The surface that this nanobody covered on AF_1724, an uncharacterized protein from Archaeoglobus fulgidus, was mostly helical, with a few loop residues alongside. It mixed exposed leucine, phenylalanine, methionine and proline with many charged side chains, more of them basic than acidic.

Target sequence: MEEKFRNCILGLAVGDALGMPVEGLSIENIRQLYGEVRDFLPSPYGDLNAGEWTDDTEQMVVLAESILETVYFDPENFAERLKRWFLETNSRRIGPSSTKAISNLMRGVHWTRAGVFSDTCGAAMRVAPIGLVYHFSLNLVERYAEISARVTHTGTAAIGGAVAVAVAIACNVLDFSDEEMLEEVLRRVEAYDNLLAEKIRYANEISDRDVEYAVEKLGNSISSLDVVPMAFYSYFAGKDFEESLIKAVNAGGDADSIAAICGAIKGAKGFAIPERWLEGLKDREFLEELATKLYELHMRIVKLT

Starting nanobody: QVQLQESGGGLVQAGGSLRLSCAASGYIDDSDAMGWYRQAPGKEREFVAAITSGGTTWYADSVKGRFTISRDNAKNTVYLQMNSLKPEDTAVYYCAAMYTEGETVTEYWGQGTQVTVSS

The two are predicted to dock like this:
Amino acid sequence: MEEKFRNCILGLAVGDALGMPVEGLSIENIRQLYGEVRDFLPSPYGDLNAGEWTDDTEQMVVLAESILETVYFDPENFAERLKRWFLETNSRRIGPSSTKAISNLMRGVHWTRAGVFSDTCGAAMRVAPIGLVYHFSLNLVERYAEISARVTHTGTAAIGGAVAVAVAIACNVLDFSDEEMLEEVLRRVEAYDNLLAEKIRYANEISDRDVEYAVEKLGNSISSLDVVPMAFYSYFAGKDFEESLIKAVNAGGDADSIAAICGAIKGAKGFAIPERWLEGLKDREFLEELATKLYELHMRIVKLT
Amino acid sequence: QVQLQESGGGLVQAGGSLRLSCAASGYIDDSDAMGWYRQAPGKEREFVAAITSGGTTWYADSVKGRFTISRDNAKNTVYLQMNSLKPEDTAVYYCAAMYTEGETVTEYWGQGTQVTVSS
């Protein structure tokens, strides 16, 4: 169980760092520049070194630290921590909907009203700690994922995307089959956004097709309607962690979010992360320690119930 | 366009106090937050203190209890009161303002003011 927590957290960060250099590129641009991305690269903009991650991993850490402080998810604590993070971070790869929501929070708007009506993937990309800590109750995972999304996003695909990712992680920690996990995800996501549920189902159906076909059918924009289905496609299409992440990164578009989400879900299943990626990852020891703390918190909660 | 100008830096003995000021050319009420950051030689710029337009303040652990951030909207100015200064506080101190219009963040930075704390 602890290894699944570690590989989920590290897998998210590895995916983020792998996708970071090719964010915004088409599949054709990636082919022309790199052939196929298989390892960490420095940012072409000079803002990040190879193996450094972005706001995806940073916001996941913010959510994890909130839960470690409050034990159960407290949206007010999370909103306060998002404001602190926004002002302390050196990263400026922050999504536009998250930026506006945090601006509202800084201006004193209560977290129940600060969220932006948007479907961007910022809520889904950070949700992993909820799926890990609360996996003993899929209903609690769903509720906390929804509330955590609403702090910044009120779009139905954004909320449904956060629920999809958190539930998939929880199911994988519980050793569900891919079919059982998909069934649980689809059943819950349908209540939020039918199109998202249909695209996640289709992602599984086309998992034998190549990445170019998947991007044509599912999309690779920053929308949860694209990112979340592409992450599920990459999860199903790869036979191991490495193959899934290479497919996710080489999808282009919002590649860091596609790969971060894919890496989280694949890691939660217990797939081993290639050591060469762990050796190159910024702050590996901090992330491993964070995963251990989340595991210890889960064990503490289960002993009290 | 917003311009920020820091003042109040200087040389001070350990245990002493300084008050930094940051005068803004744009209305600070329109900002999401105002803050102070510092950079010591050979180190990365680090967060010191911030005040949001909603009135929330917070501080880096290294300065908590010793430094106080405040704002005066009528004077269009943000202050950093620095008490119980230590040699480790020696740095260039920068004022920063964050503005969000729509989904775009714009950061404005001052030129910095030197603070030197002698033992």

Residues are numbered sequentially along each chain, not by an antibody scheme. All structures and outcomes described here came from computational prediction, and none was confirmed by experiment.

In the starting model, the binder's CDR1 met target Ser103, Met106 and Arg107, while CDR2 reached from Met106 across to Lys83, Arg84 and Leu87. CDR3 lay against a stretch that included target Phe86, Arg92 and Thr99. The binder's framework also took part, with Tyr37 hydrogen bonding to the backbone of target Leu87 and Phe47 resting on target Glu88.

The first variant, Ser53→Gln in CDR2, left predicted binding essentially unchanged. Serine had only grazed target Met106 and Arg107, whereas glutamine lay against Arg107 and formed a backbone-to-backbone hydrogen bond with Met106. Among other shifts, binder Thr52 lost its own hydrogen bond to Met106, so one interaction may simply have replaced another. The starting design remained the current lead.

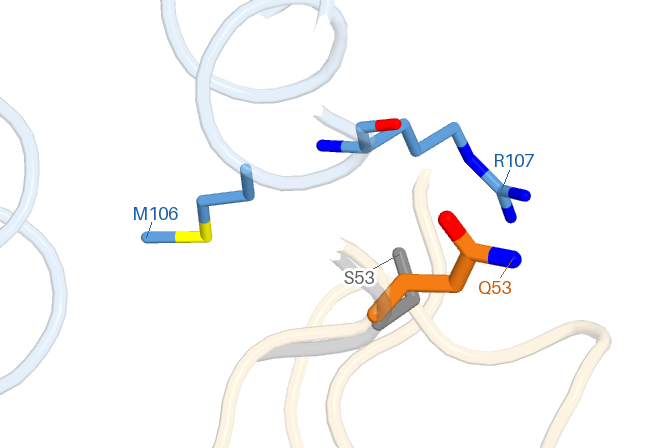
Ser53→Gln, with the old side chain in gray, the new one in orange, and target Met106 and Arg107 in blue. Throughout, dashed lines are the polar contacts of just the one model drawn; the description keeps to bonds found in a majority of the models.

Thr56→Asp, also in CDR2, gave a better predicted binder. Threonine had made little contact with target Glu80 and Lys83. Aspartate formed a salt bridge with the lysine, although it also brought a negative charge close to the glutamate. The attraction apparently outweighed the repulsion, and this variant became the current lead.

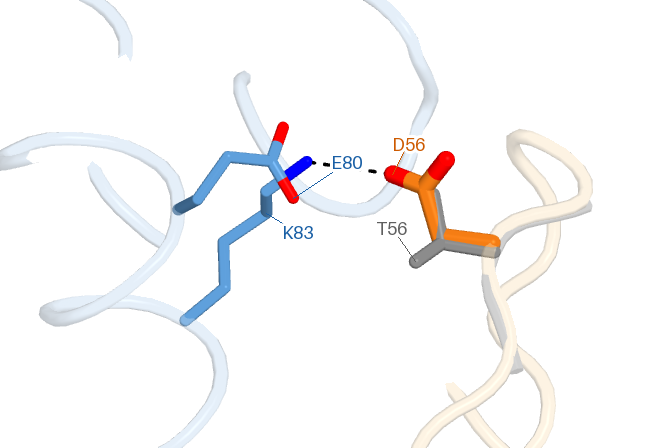
Thr56→Asp beside target Glu80 and Lys83.

With Trp58→Asp in CDR2, predicted binding stayed about level with the current lead. Tryptophan had spread across target Lys83, Arg84 and Leu87, while aspartate rested on Arg84 alone and sat near the like charge of Glu88. Both changes would ordinarily be unfavorable, so the contacts did not explain the tolerance. The mutation was not kept.

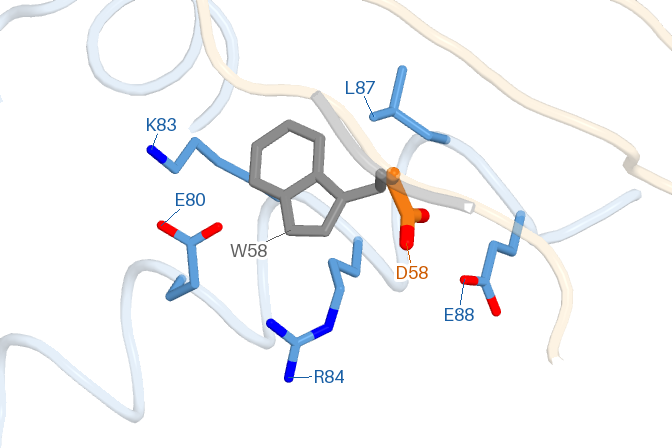
Trp58→Asp with target Glu80, Lys83, Arg84, Leu87 and Glu88.

The Trp58→Asn variant was probably a poorer predicted binder. Of the tryptophan's partners, asparagine retained only target Leu87. Elsewhere, binder Met98 came away from target Phe86 and binder Asp30 gained a salt bridge with target Arg107. Smaller size alone was an unconvincing explanation, since the similarly sized aspartate had been tolerated. The current lead stood.

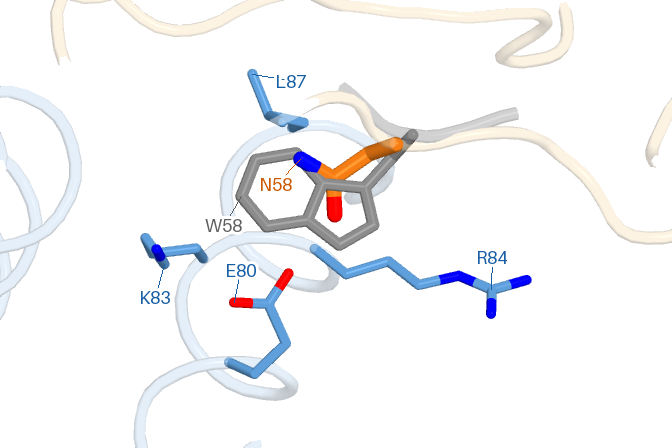
Trp58→Asn with target Glu80, Lys83, Arg84 and Leu87.

Trp58→Tyr improved predicted binding greatly. Tyrosine preserved the packing against target Lys83, Arg84 and Leu87 and added hydrogen bonds to Glu80 and Lys83. In the framework, binder Glu44 also picked up a hydrogen bond to target Asn90. Tyrosine plausibly suited this patch because its ring can cover leucine and the hydrocarbon stems of basic residues while its hydroxyl engages charged groups. It joined Asp56 in the current lead.

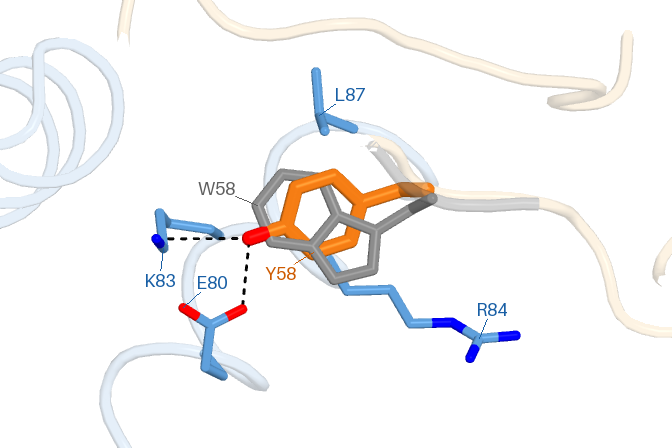
Trp58→Tyr among target Glu80, Lys83, Arg84 and Leu87.

In CDR3, Glu103→Arg made no appreciable difference to predicted binding. Both side chains leaned on target Pro96, and the indifference to a charge reversal suggested that charge mattered little here. Binder Arg45 gained a hydrogen bond to target Asn90, while binder Met98 lost contact with target Phe86. The variant was set aside.

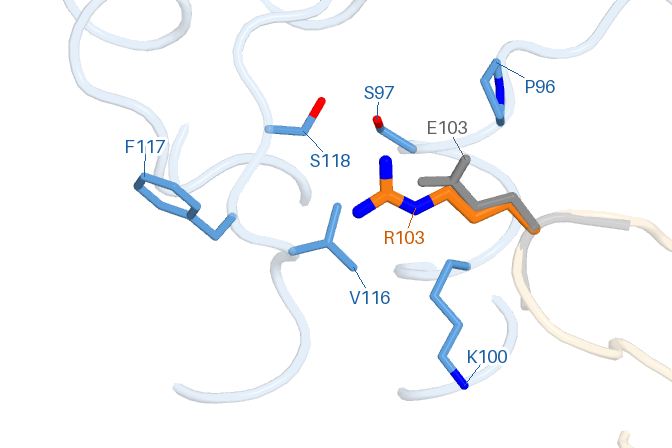
Glu103→Arg near target Pro96, Ser97, Lys100, Val116 and Phe117.

Ser31→Asp in CDR1 was predicted to bind about as well as the current lead. Like serine, aspartate merely brushed target Arg107, so placing an acid near that arginine produced no salt bridge. A backbone hydrogen bond appeared between binder Thr100 and target Arg107, and binder Met98 again left target Phe86. This mutation was not carried forward.

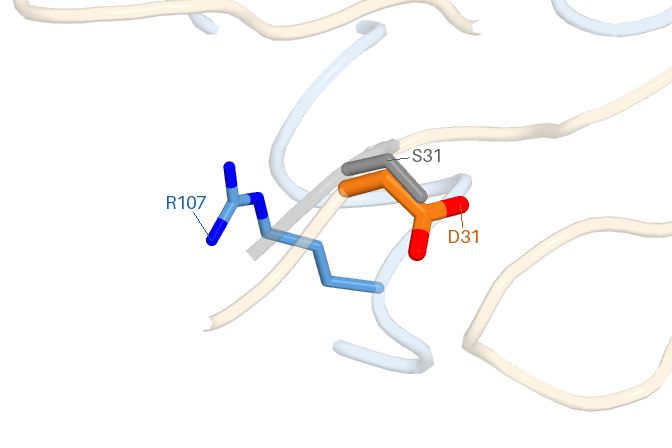
Ser31→Asp next to target Arg107.

Glu103→Tyr in CDR3 yielded a slightly better predicted binder. Where glutamate had packed only against target Pro96, tyrosine also reached Lys100 and Val116, although the hydrogen bond between binder Glu44 and target Asn90 disappeared. Broader coverage of nonpolar surface may have accounted for the small gain. Tyr103 was added to the current lead.

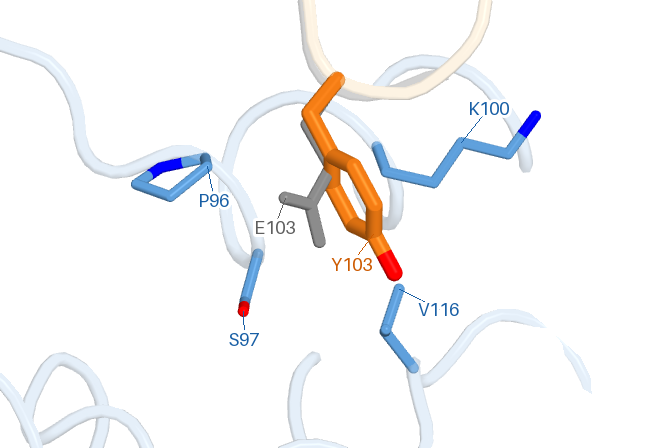
Glu103→Tyr with target Pro96, Ser97, Lys100 and Val116.

Predicted binding was effectively unaltered by Val105→Trp in CDR3. In the current lead, valine touched target Phe86, and tryptophan extended this to Arg92 and Met106. Hydrogen bonds also formed from binder Glu44 to target Asn90 and from binder Thr100 to target Ser103, while binder Met98 lost its hold on Phe86. The wider contact brought no evident benefit, and valine stayed.

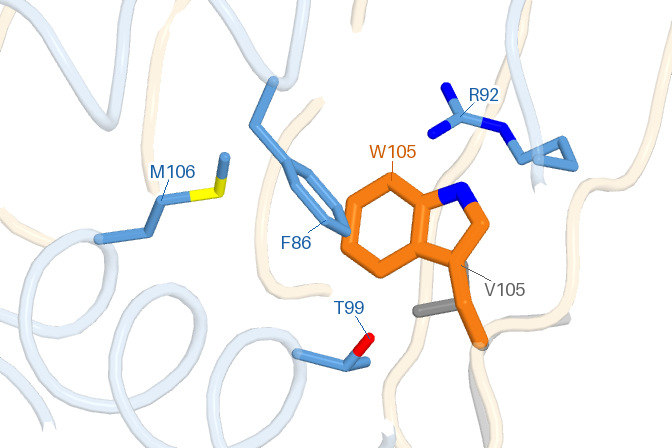
Val105→Trp with target Phe86, Arg92, Thr99 and Met106.

Ser53→Tyr in CDR2 was neither a better nor a poorer predicted binder. The ring settled against target Arg107, which serine had scarcely reached, and other contacts appeared, including a salt bridge from binder Asp30 to the same arginine. As with glutamine, extra packing from this position seemed to count for little. The current lead was retained.

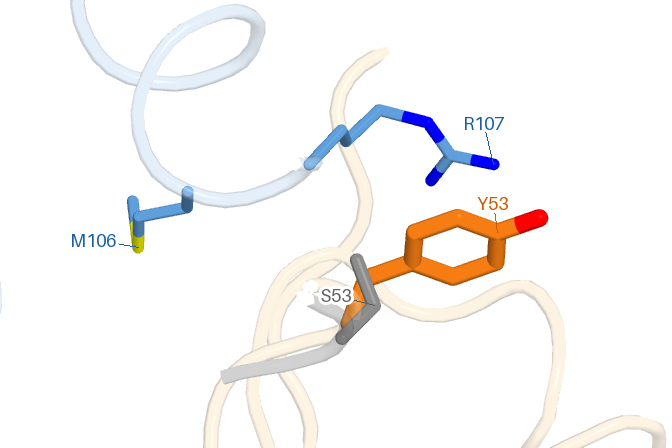
Ser53→Tyr beside target Met106 and Arg107.

The Asp32→Trp variant, altered in CDR1, was predicted to bind far worse. Aspartate had hydrogen bonded to target Ser103, packed against Ser103 and Met106, and formed a salt bridge with Arg107. Tryptophan found no consistent partner. A few hydrogen bonds formed elsewhere, but binder Asp30 lost its backbone hydrogen bond to target Arg107, and binder Tyr59 and Asp61 lost their respective hydrogen bond and salt bridge to target Arg84. The bulky, neutral ring probably both removed a polar anchor and disturbed how the nanobody sat. Asp32 was kept.

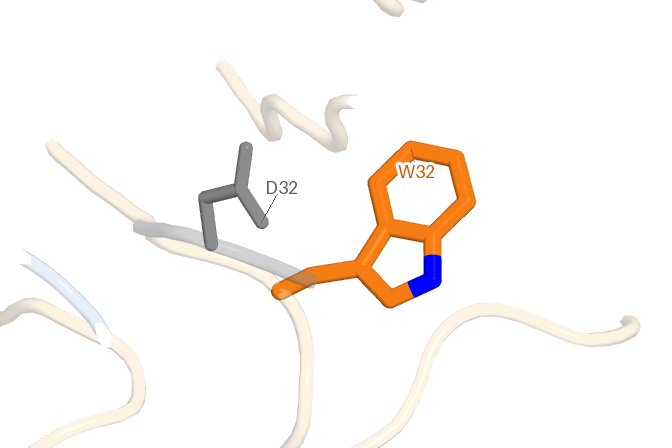
Asp32→Trp, with the previous binder superimposed on the variant's pose.

Val105→Tyr in CDR3 improved predicted binding. Tyrosine maintained valine's contact with target Phe86 and also lay against Thr99. Binder Glu44 regained its hydrogen bond to target Asn90, binder Thr100 met target Lys100, and binder Met98 gave up Phe86. Because the larger tryptophan had not helped, the gain probably reflected the particular fit of tyrosine more than bulk or aromaticity alone. This variant became the current lead.

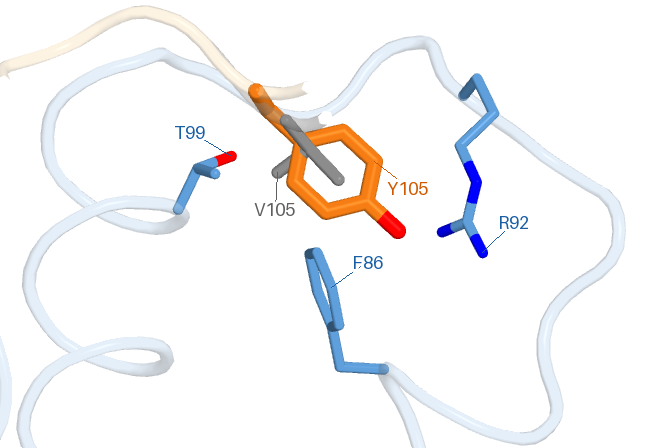
Val105→Tyr with target Phe86, Arg92 and Thr99.

Predicted binding was reduced by Thr100→Leu in CDR3. Leucine packed against target Lys100 and Ser103, as threonine had, and added a backbone hydrogen bond to Arg107. Binder Ser53 also gained a hydrogen bond to the backbone of target Met106. These contacts did not account for the decline, though a small polar side chain may suit such polar neighbors better. Threonine was retained.

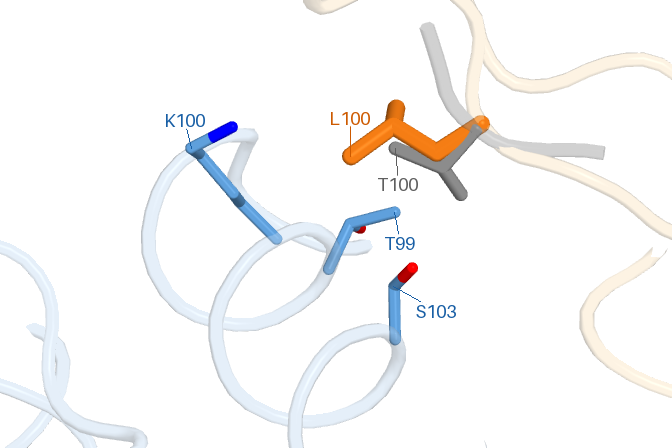
Thr100→Leu alongside target Thr99, Lys100 and Ser103.

Tyr103→Met in CDR3 left predicted binding much as it was. Tyrosine in the current lead rested on target Pro96 and Lys100, and methionine covered the same residues, suggesting that a flexible nonpolar chain could stand in for the ring. Binder Arg45 also came near the like charge of target Arg92. The mutation was not adopted.

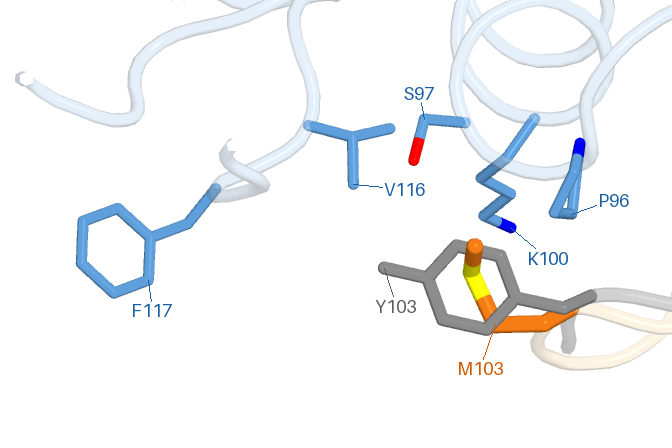
Tyr103→Met near target Pro96, Ser97, Lys100, Val116 and Phe117.

The best design overall combined Thr56→Asp, Trp58→Tyr, Glu103→Tyr and Val105→Tyr. It was a far better predicted binder than the starting nanobody, and its interface was modelled with confidence.

Final nanobody: QVQLQESGGGLVQAGGSLRLSCAASGYIDDSDAMGWYRQAPGKEREFVAAITSGGDTYYADSVKGRFTISRDNAKNTVYLQMNSLKPEDTAVYYCAAMYTEGYTYTEYWGQGTQVTVSS

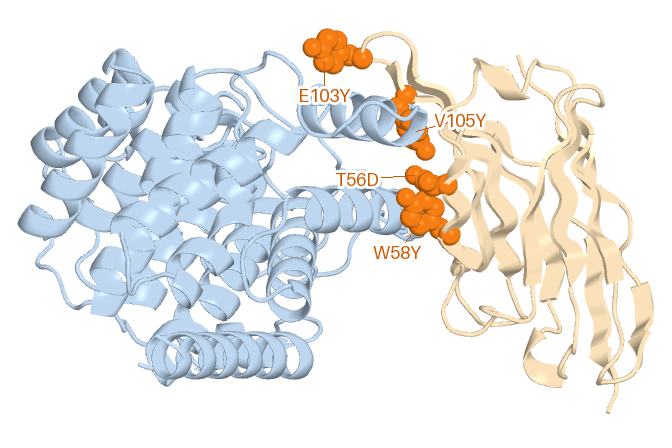
The whole final complex, with the target in pale blue, the binder in pale orange, and side chains that differ from the start as orange spheres.

Against this target, the predictions favored a binder that paired nonpolar packing with well-placed polar groups. In CDR2, that meant tyrosine at position 58, covering target Lys83, Arg84 and Leu87 while hydrogen bonding to Glu80 and Lys83, together with aspartate at 56 to pair with Lys83. In CDR1, it meant keeping aspartate at 32 against target Ser103, Met106 and Arg107. In CDR3, they favored tyrosine at 105 against target Phe86 and Thr99, threonine over leucine at 100 and, more mildly, tyrosine or methionine at 103 over target Pro96 and Lys100. They argued against tryptophan at binder position 32 above all, and also against leucine at 100 and probably asparagine at 58. Larger side chains at 53, an acid at 31, arginine at 103 and tryptophan at 105 offered no predicted advantage, even where they added contacts.